Our target is an HTH LytTR-type domain-containing protein from Clostridia.

Here is its sequence: MKLIVNQDLQIPETEITIRCACMDSRLERLINQIRQYAFSLTGYQEDKEYQLPLDQIFFMDTVDGKTFLYLEKEVYTCRDTLTSLEERLSRTSFTRISKSCLVNTSFLKSVRPLYNHRLEAILQNGEKLIITRNYIEPLKEKLKGANL

And here is the starting antibody Fv, with each chain numbered sequentially: VH: EVQLQESGPSLVKPSQTLSLTCSVTGDSVSSSDWSWIRKFPGNKLEYMGYIEDDGDIYYHPSLKSRISITRDTSKNQYYLQLNSVTTEDTATYYCARSDLEYWGQGTSVTVSS VL: DIVLTQSPATLSVTPGDSVSLSCRASQSVSARFHWYQQKSHESPRLLIKYISERNSGIPSRFSGSGSGTDFTLSINSVETEDFGMYFCQQDYSDPQTFGGGTKLEIK

Co-folded model of the target and the binder:
């Protein structure tokens, strides 16, 4: 893989151009990581507004109708619904793993089987999440071609 | 520390409804999945169904028309209701956490006229 | 439904013998395969989960092996407390199913 960086002070925003003969799974994952690095979400803590880089968010869940964003050590509320976030983030490393949870697959360390067709996901920070039966195949598709 | 206890009638007449209660201590009914399993005379085990931590349910297809599993999170209990019983429903009924690590002691139910 | 066929139906042994109990599935169950013990007048006890993982508190004389459709529970040096019924179970496909059991009895 060849990396070319051209600095031009007249460019109003950074451009990333990828030239390839064939789109494969490794390149697609790289593109998804680039997308989530370039985006942020608005989170709230104690009524203060924060811009949270998407690549720092480990997972999101819904508890009692409220959406929460989980960074490595901090939690923020979010005004978007989990369904809205799932749609907006469909071309990133995020994927739905249950009715109430989206995970950033960039932080996924391992999975193991559980009862009732569930899986337990372990994230890089040690967090444990439950993948429910209907979300196993979507997760496998999101991870297609990943090295384990 | 997790304990389960079945309660209910030991004798039910054919065509009636069997109702059983599982009382849970040491864990929350709303934080795990909970199952009903029965053992027939002759040592055949049948997994009847379960209720998930979010309240979704699954029933064995052969029982689906007459089984109901519900819960009461305030009492930390979950329930089995089996309608229109026959002598073929005579069994020992167990409640269990769905990982099947913790079981109740079982309650023997006879269906007889 | 996935049928689990256990053999033998009864196994008569002397304490100290080593034994193997067989369970065969009608189709692959991947790793979602488990073993239980049930003694008289007791509830089933989870022994082995996910083919070969001993549950907490289970003695090391119990071991599980197999893959796909053929699974084995082994007991090295049977103790008097080990006599009773043994069941296999799958939770790969709904409905979850149990085997018919193997009775381990004193010779």
């Amino acid at each position: 893989m060849k990396l070319i960086v051209n600095q031009d002070l007249q460019i109003p925003e950074t451009e990333i151009t990828i030239r390839c003969a064939c789109m494969d799974s490794r390149l697609e994952r790289l593109i998804n990581q680039i997308r989530q690095y370039a985006f942020s979400l608005t989170g709230y803590q104690e009524d203060k507004e924060y811009q949270l880089p998407l690549d720092q968010i480990f997972f999101m869940d819904t508890v009692d109708g409220k959406t929460f964003l989980y960074l490595e050590k901090e939690v923020y509320t979010c005004r978007d619904t989990l369904t809205s976030l799932e749609e907006r983030l469909s071309r990133t490393s995020f994927t739905r793993i249950s009715k109430s949870c989206l995970v950033n697959t960039s932080f996924l360390k391992s999975v193991r089987p559980l009862y009732n067709h569930r899986l337990e996901a372990i994230l890089q920070n040690g967090e444990k999440l439950i993948i429910t039966r209907n979300y196993i195949e979507p997760l496998k598709e999101k991870l297609k071609g990943a090295n384990l | 520390e997790v304990q389960l206890q079945e309660s209910g009638p030991s004798l039910v007449k054919p065509s009636q409804t069997l109702s059983l209660t599982c009382s849970v201590t040491g864990d929350s009914v709303s934080s795990s999945d909970w199952s009903w399993i029965r053992k027939f005379p002759g040592n055949k085990l049948e997994y009847m169904g379960y209720i998930e931590d979010d309240g979704d349910i699954y029933y064995h297809p052969s029982l689906k028309s007459r089984i109901s599993i519900t819960r009461d999170t305030s009492k930390n209990q979950y329930y089995l209701q089996l309608n229109s019983v026959t002598t073929e429903d005579t069994a020992t009924y167990y409640c269990a956490r769905s990982d099947l690590e913790y079981w109740g002691q079982g309650t023997s139910v006879t269906v007889s006229s | 439904d996935i049928v689990l066929t256990q053999s033998p139906a009864t196994l008569s042994v002397t304490p100290g013998d080593s034994v193997s109990l067989s369970c065969r599935a009608s189709q692959s169950v991947s790793a979602r395969f488990h073993w239980y013990q049930q003694k008289s007048h007791e509830s089933p006890r989870l022994l082995i989960k996910y083919i070969s993982e001993r549950n907490s508190g289970i003695p090391s004389r119990f071991s599980g092996s197999g893959s796909g459709t053929d699974f084995t529970l082994s007991i090295n040096s049977v103790e008097t407390e080990d006599f009773g019924m043994y069941f296999c179970q799958q939770d790969y496909s709904d409905p979850q199913t149990f085997g018919g059991g193997t009775k381990l009895e004193i010779k």

Every structure and binding effect I describe is computed rather than measured.

## Variant 1: H:Ser98Gly

If I had to sum up the prediction for H:Ser98Gly in a word, it'd be neutral. H: and L: mark the antibody's heavy and light chains, and residues without a prefix are the target's. H:Ser98, in CDR-H3, rests against Tyr115 and hydrogen-bonds to Asn116. Glycine only grazes them, so the serine's contacts appear dispensable. The starting design remains our parent, the one we build on.

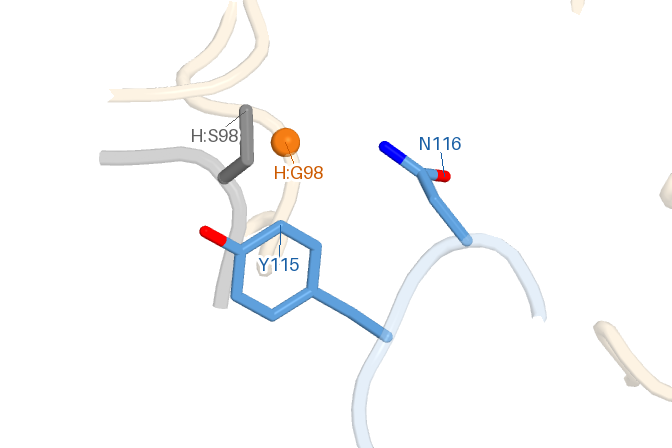
H:Ser98Gly is shown with the old side chain in gray, the new residue in orange, and the target's Tyr115 and Asn116 in blue. Dashes in these pictures mark polar contacts in a single prediction; the text counts only contacts that most of the models share.

## Variant 2: L:Gln96Asn

The L:Gln96Asn change seems to do nothing for predicted binding. In CDR-L3, the glutamine hydrogen-bonds to Asn116. Asparagine carries the same amide on a shorter arm, loses that bond and just brushes His117. I infer that the bond adds little, and the parent stays.

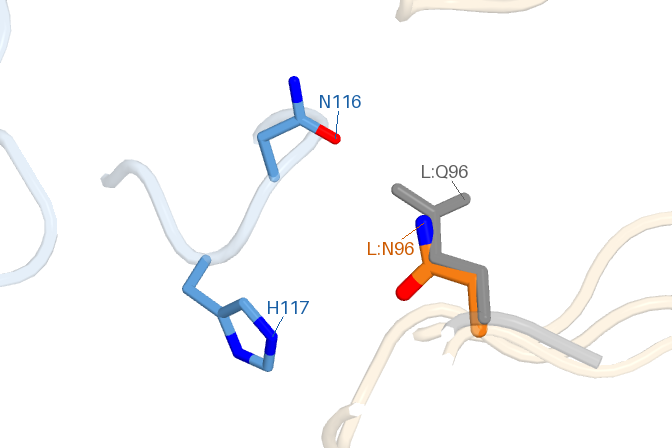
Here is L:Gln96Asn beside the target's Asn116 and His117.

## Variant 3: L:Arg32Glu + L:Asp94Trp

L:Arg32Glu + L:Asp94Trp is likely a setback for modelled binding. In the parent, L:Arg32 of CDR-L1 lies against Pro113 and His117 and hydrogen-bonds to the backbone of Leu114 and Arg118. L:Asp94 of CDR-L3 touches and hydrogen-bonds to His117, and forms a salt bridge with Arg133.

The variant can't be placed reliably, so its contacts are unknown. Reversing one charge could be costly, as could trading the other for a bulky ring. We keep neither change.

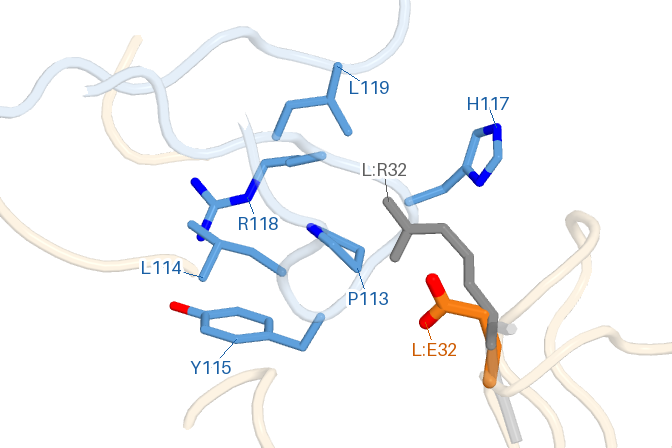
This view shows L:Arg32Glu with target residues including Pro113, Leu114, His117 and Arg118.

## Variant 4: L:Arg32Met + L:Asp91Ser

In a word, the prediction for L:Arg32Met + L:Asp91Ser is worse. Methionine is long and flexible, but it can't donate arginine's side-chain hydrogen bonds to the target backbone. L:Asp91, in CDR-L3, only skims the stretch from Leu114 to His117, and serine removes its charge. Without a trustworthy bound structure or a test of each change alone, I can't divide the blame. The parent stands.

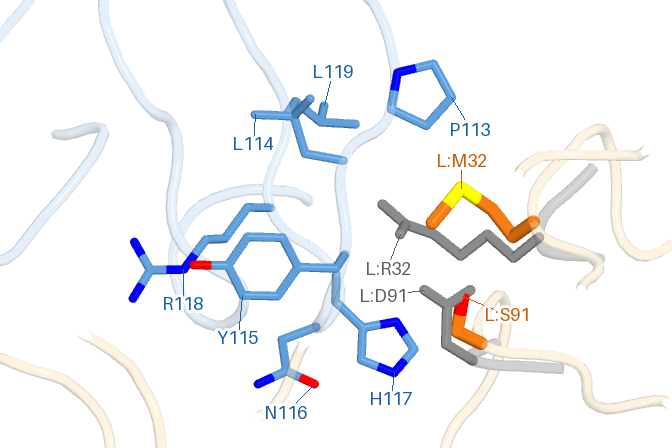
We see L:Arg32Met + L:Asp91Ser along the target stretch from Pro113 to Leu119.

## Variant 5: L:Tyr92Phe + L:Asp94Thr

The L:Tyr92Phe + L:Asp94Thr pair seems to hurt predicted binding. Both sit in CDR-L3. L:Tyr92, in slight contact with His117, loses its hydroxyl, while L:Asp94 loses the carboxylate that engages His117 and Arg133. Both variants that remove this aspartate fare worse, so I suspect its salt bridge matters. But each has a second change, and the binding geometry is again uncertain. We leave the pair behind.

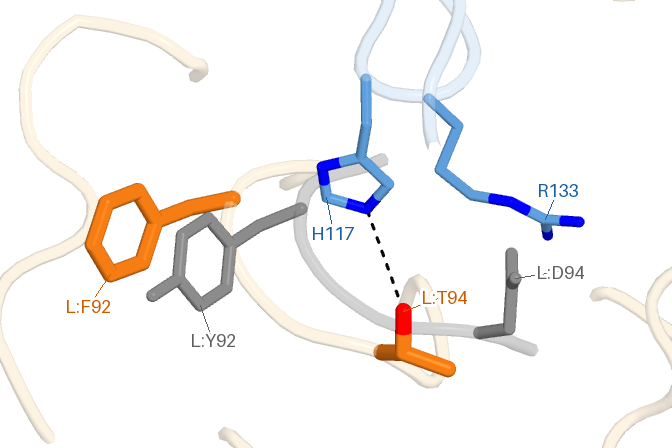
L:Tyr92Phe + L:Asp94Thr appears with the target's His117 and Arg133.

## Variant 6: L:Arg32Trp

L:Arg32Trp is likely a large improvement in predicted binding, and it gives us a new parent. Tryptophan preserves arginine's packing against Pro113 and His117 and its hydrogen bonding to the backbone of Leu114 and Arg118. It also adds packing against Arg118, Leu119 and Ile136.

My reading is that the indole suits this patch because it combines a broad nonpolar face with a hydrogen-bond donor. Neither glutamate nor methionine offers that combination.

The surroundings adjust too. H:Asp33 moves its hydrogen bond from Asn116 to Tyr115, and L:Asp91 settles against Tyr115. H:Tyr50 gives up its bond to Arg133 and exchanges packing on Asn116 for a hydrogen bond to it.

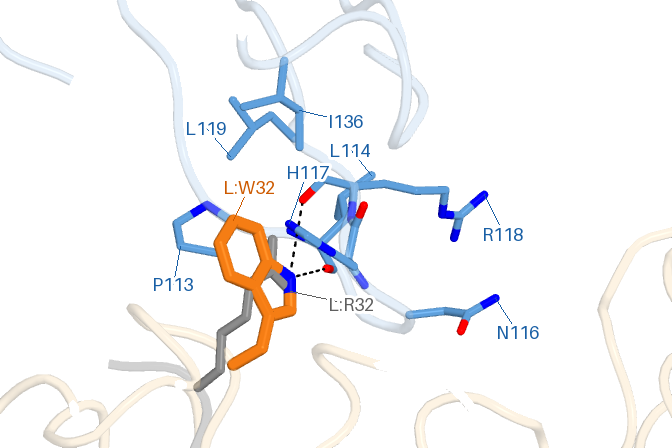
Here is L:Arg32Trp among target residues including Pro113, Leu114, His117, Arg118, Leu119 and Ile136.

## Variant 7: L:Tyr92Asn

My one word for the computed effect of L:Tyr92Asn would be worse. In this parent, L:Tyr92 leans against His117 and hydrogen-bonds to it through its own backbone. Asparagine keeps the bond but loses the packing, which suggests that the ring is useful. Nearby, Asn116 switches its hydrogen bond from H:Tyr50 to L:Gln96. We keep the tyrosine.

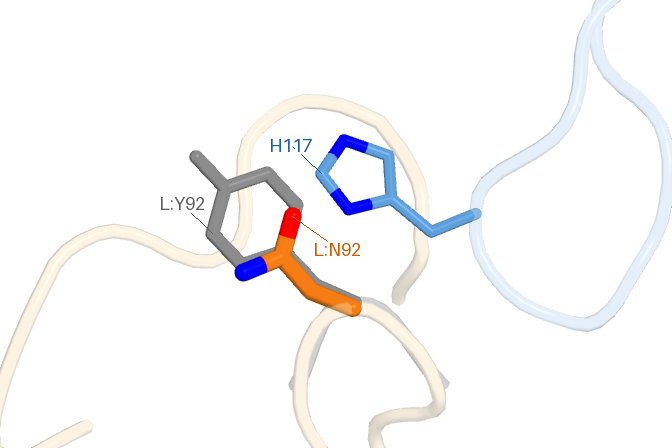
L:Tyr92Asn is drawn next to the target's His117.

## Variant 8: L:Gln96Asn

On the tryptophan parent, L:Gln96Asn seems to make no real difference to modelled binding. Here the glutamine hardly reaches Asn116, whereas asparagine hydrogen-bonds to it. Meanwhile, H:Tyr50 loses its own bond to Asn116, and L:Trp32 loses its packing on Arg118 and Ile136. The gain and losses may cancel, and we don't carry the change forward.

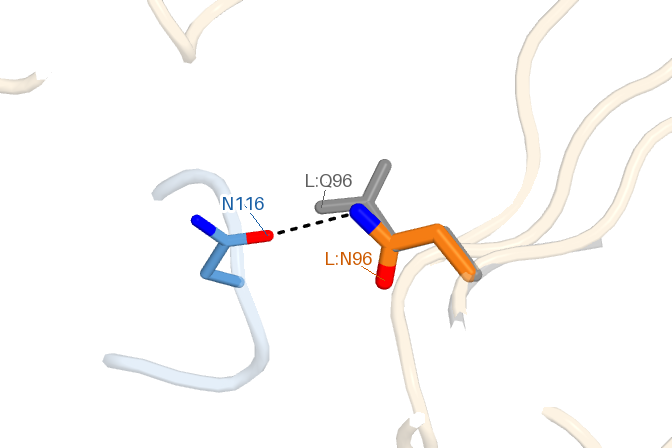
This close-up shows L:Gln96Asn with the target's Asn116.

## Variant 9: H:Ser98Glu

H:Ser98Glu is likely a major setback for computed binding, so we drop it. The serine sits against Tyr115, and the variant has no dependable pose. One plausible explanation is that glutamate pushes a charge into a partly enclosed spot next to the acidic H:Asp99, where shedding its water would be expensive.

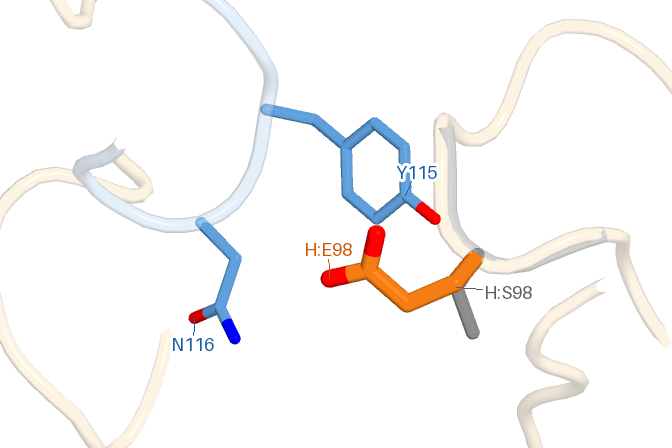
The H:Ser98Glu variant is laid onto the parent's pose, beside the target's Tyr115 and Asn116.

## Variant 10: H:Ser98Leu + L:Ser30Asp

Summed up in a word, the prediction for H:Ser98Leu + L:Ser30Asp is better, and both changes enter the parent. Leucine extends the serine's packing from Tyr115 to Asn116 as well. In CDR-L1, L:Ser30 has no lasting target contact, while the aspartate comes just within reach of Lys140. Asn116 also gains packing from H:Tyr50 and a hydrogen bond from L:Gln96, although L:Trp32 eases off Arg118 and Ile136.

The benefit could come from leucine filling space, from a loose attraction between aspartate and lysine, or from both. This variant can't separate them.

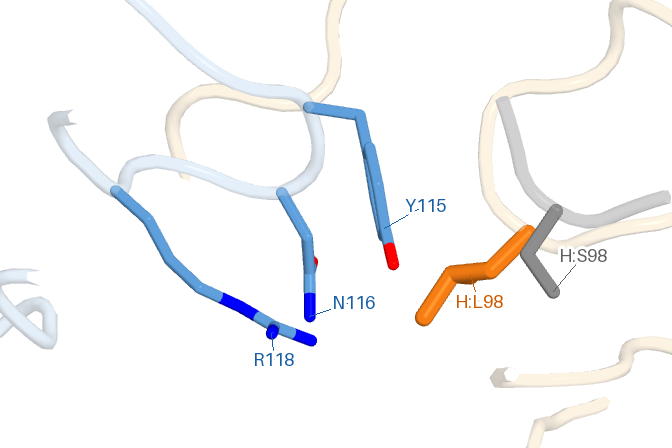
We see H:Ser98Leu with the target's Tyr115, Asn116 and Arg118.

## Variant 11: H:Leu98Gly + L:Ala31Val

The H:Leu98Gly + L:Ala31Val pair seems to leave predicted binding where it is. Glycine retains only a glancing contact with Tyr115, and H:Tyr50 stops packing on Asn116. In CDR-L1, valine presses on Pro113, which alanine scarcely meets. L:Trp32 and L:Tyr50 also close in on Tyr115, perhaps making up for the missing leucine. So leucine doesn't look essential, though the parent stays as it is.

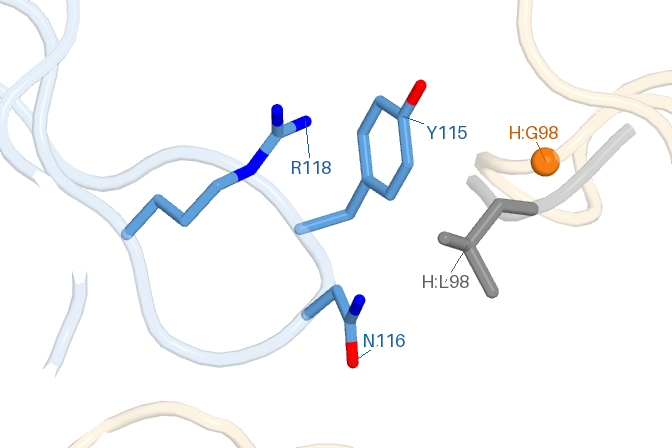
H:Leu98Gly is shown near the target's Tyr115, Asn116 and Arg118.

## Variant 12: L:Ala31Val

L:Ala31Val alone is likely a wash, going by the prediction. Valine's extra methyl groups turn a faint contact with Pro113 into real packing, with no apparent benefit. That also makes it less likely that valine masks a big cost of removing leucine in the previous variant. We keep alanine.

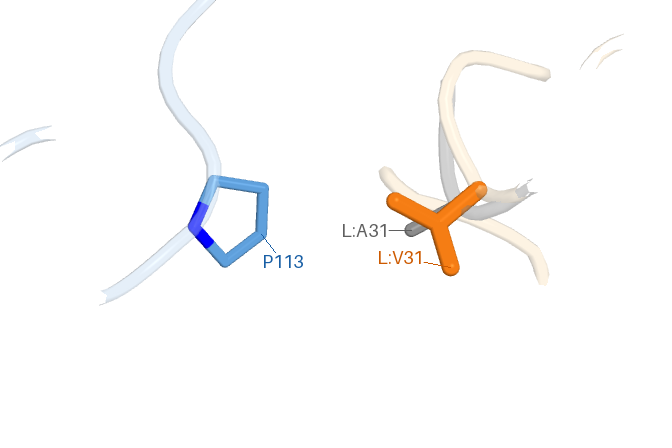
Here is L:Ala31Val beside the target's Pro113.

## Variant 13: L:Ala31Val + L:Gln96Asn

If I had to give L:Ala31Val + L:Gln96Asn one word for its modelled effect, it'd be neutral. Valine again meets Pro113, while the shorter asparagine lets go of the hydrogen bond to Asn116. Since valine alone is neutral, I read this as two changes of little consequence, and neither is kept.

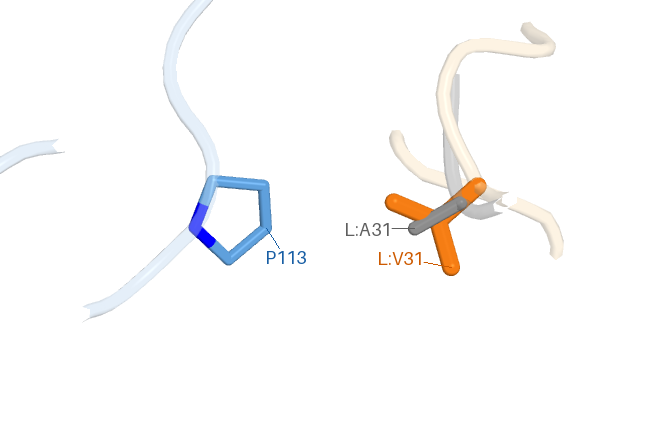
This view shows the pair's L:Ala31Val change with the target's Pro113.

## Variant 14: H:Ser30Ala

The H:Ser30Ala change seems to do nothing to computed binding. Neither serine nor alanine makes a sustained target contact from this CDR-H1 position, so removing the hydroxyl presumably takes nothing from the interface. The parent is unchanged.

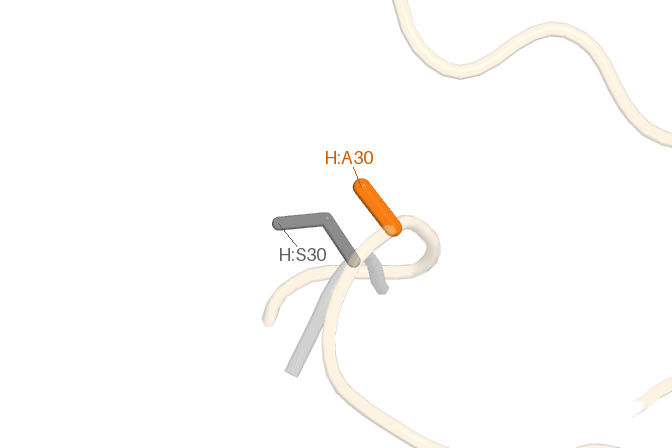
H:Ser30Ala appears with no target residue close enough to draw.

## Variant 15: L:Gln96Asn

L:Gln96Asn by itself on the current parent is likely a wash for predicted binding. The hydrogen bond to Asn116 fades to a light touch. Across three parents, this change is neutral whether it makes that bond or breaks it, so a visible hydrogen bond needn't be a valuable one. Glutamine stays.

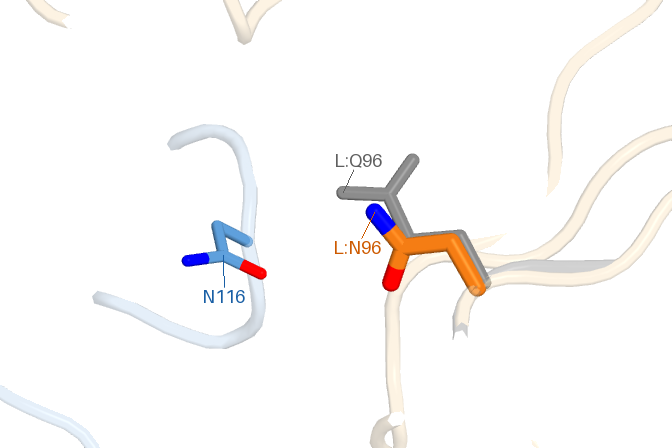
L:Gln96Asn is drawn alongside the target's Asn116.

## Variant 16: H:Leu98Phe

To sum up the prediction for H:Leu98Phe, I need two words: far worse. Phenylalanine still lies against Tyr115 but loses leucine's packing on Asn116. Its neighbor H:Asp99 stops packing on Tyr115, while L:Ala31 gains contact with Pro113. The large, rigid ring may fit poorly and disturb CDR-H3, although these modest shifts don't fully explain so large a loss. We keep leucine.

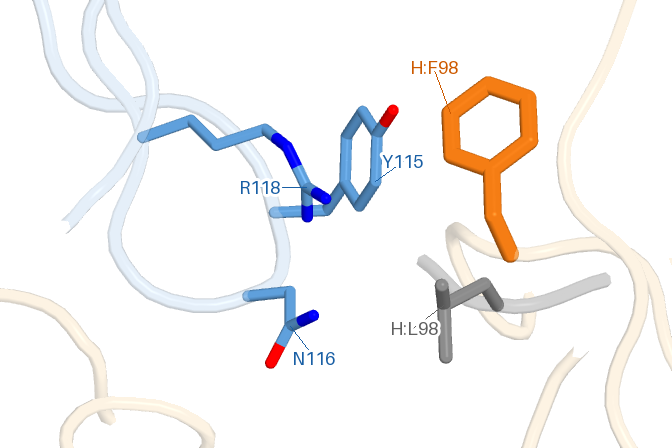
We see H:Leu98Phe with the target's Tyr115, Asn116 and Arg118.

## Variant 17: L:Tyr92Asn

The L:Tyr92Asn change seems to hurt modelled binding on this parent too. Again the backbone hydrogen bond to His117 survives and the packing disappears. H:Asp33 also loses its packing on Tyr115. L:Ala31 now rests on Pro113, and L:Trp32 regains packing and a backbone hydrogen bond at Arg118, but these apparently don't compensate. The same loss on two parents strengthens the case for the ring, and tyrosine stays.

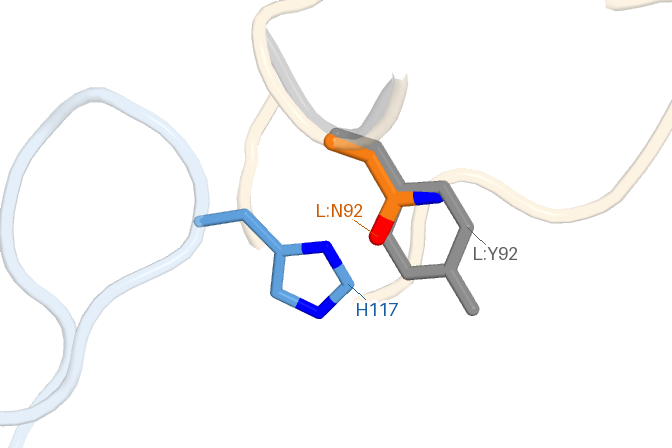
Here is L:Tyr92Asn beside the target's His117.

## What the predictions favor

The best design is variant 10, which carries H:Ser98Leu + L:Ser30Asp + L:Arg32Trp. It is predicted to bind far better than the start, with moderate confidence in its modelled interface.

Here is its sequence: VH: EVQLQESGPSLVKPSQTLSLTCSVTGDSVSSSDWSWIRKFPGNKLEYMGYIEDDGDIYYHPSLKSRISITRDTSKNQYYLQLNSVTTEDTATYYCARLDLEYWGQGTSVTVSS VL: DIVLTQSPATLSVTPGDSVSLSCRASQSVDAWFHWYQQKSHESPRLLIKYISERNSGIPSRFSGSGSGTDFTLSINSVETEDFGMYFCQQDYSDPQTFGGGTKLEIK

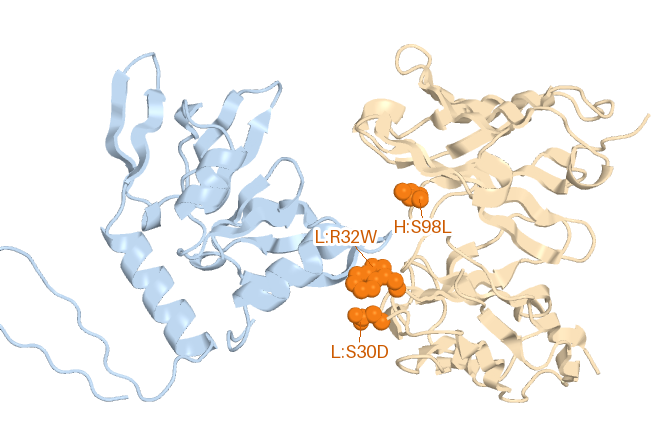
The whole final complex shows the target in pale blue, the antibody in pale orange, and the side chains that differ from the start as orange spheres.

So what does this target want? The predictions favor a binder that surrounds the stretch from Pro113 to Leu119 with aromatic side chains that can also hydrogen-bond. The clearest case is L:Trp32, the only single change to give a predicted gain, which covers Pro113, His117 and Leu119 and bonds to the backbone of Leu114. L:Tyr92 supplies a ring against His117. L:Tyr50 lies over Pro113 and Leu114, and H:Tyr50 meets Asn116, though neither is varied here.

Around that center, acidic side chains meet the target's positive charges: H:Asp33 pairs with Arg118, H:Asp56 with Lys99, and L:Asp94 with Arg133. H:Asp99 and L:Asp91 help enclose Tyr115. I'd preserve these, with the caveat that none is changed on its own.

At H:98, the predictions accept glycine, serine or leucine and strongly disfavor glutamate and phenylalanine. They also argue against asparagine at L:92, and against the tested pairs that replace L:Asp91 or L:Asp94. Extra packing from L:31 and the choice of amide at L:96 make little difference. Above all, they favor tryptophan at L:32, a ring kept at L:92, and an uncharged residue no larger than leucine at H:98.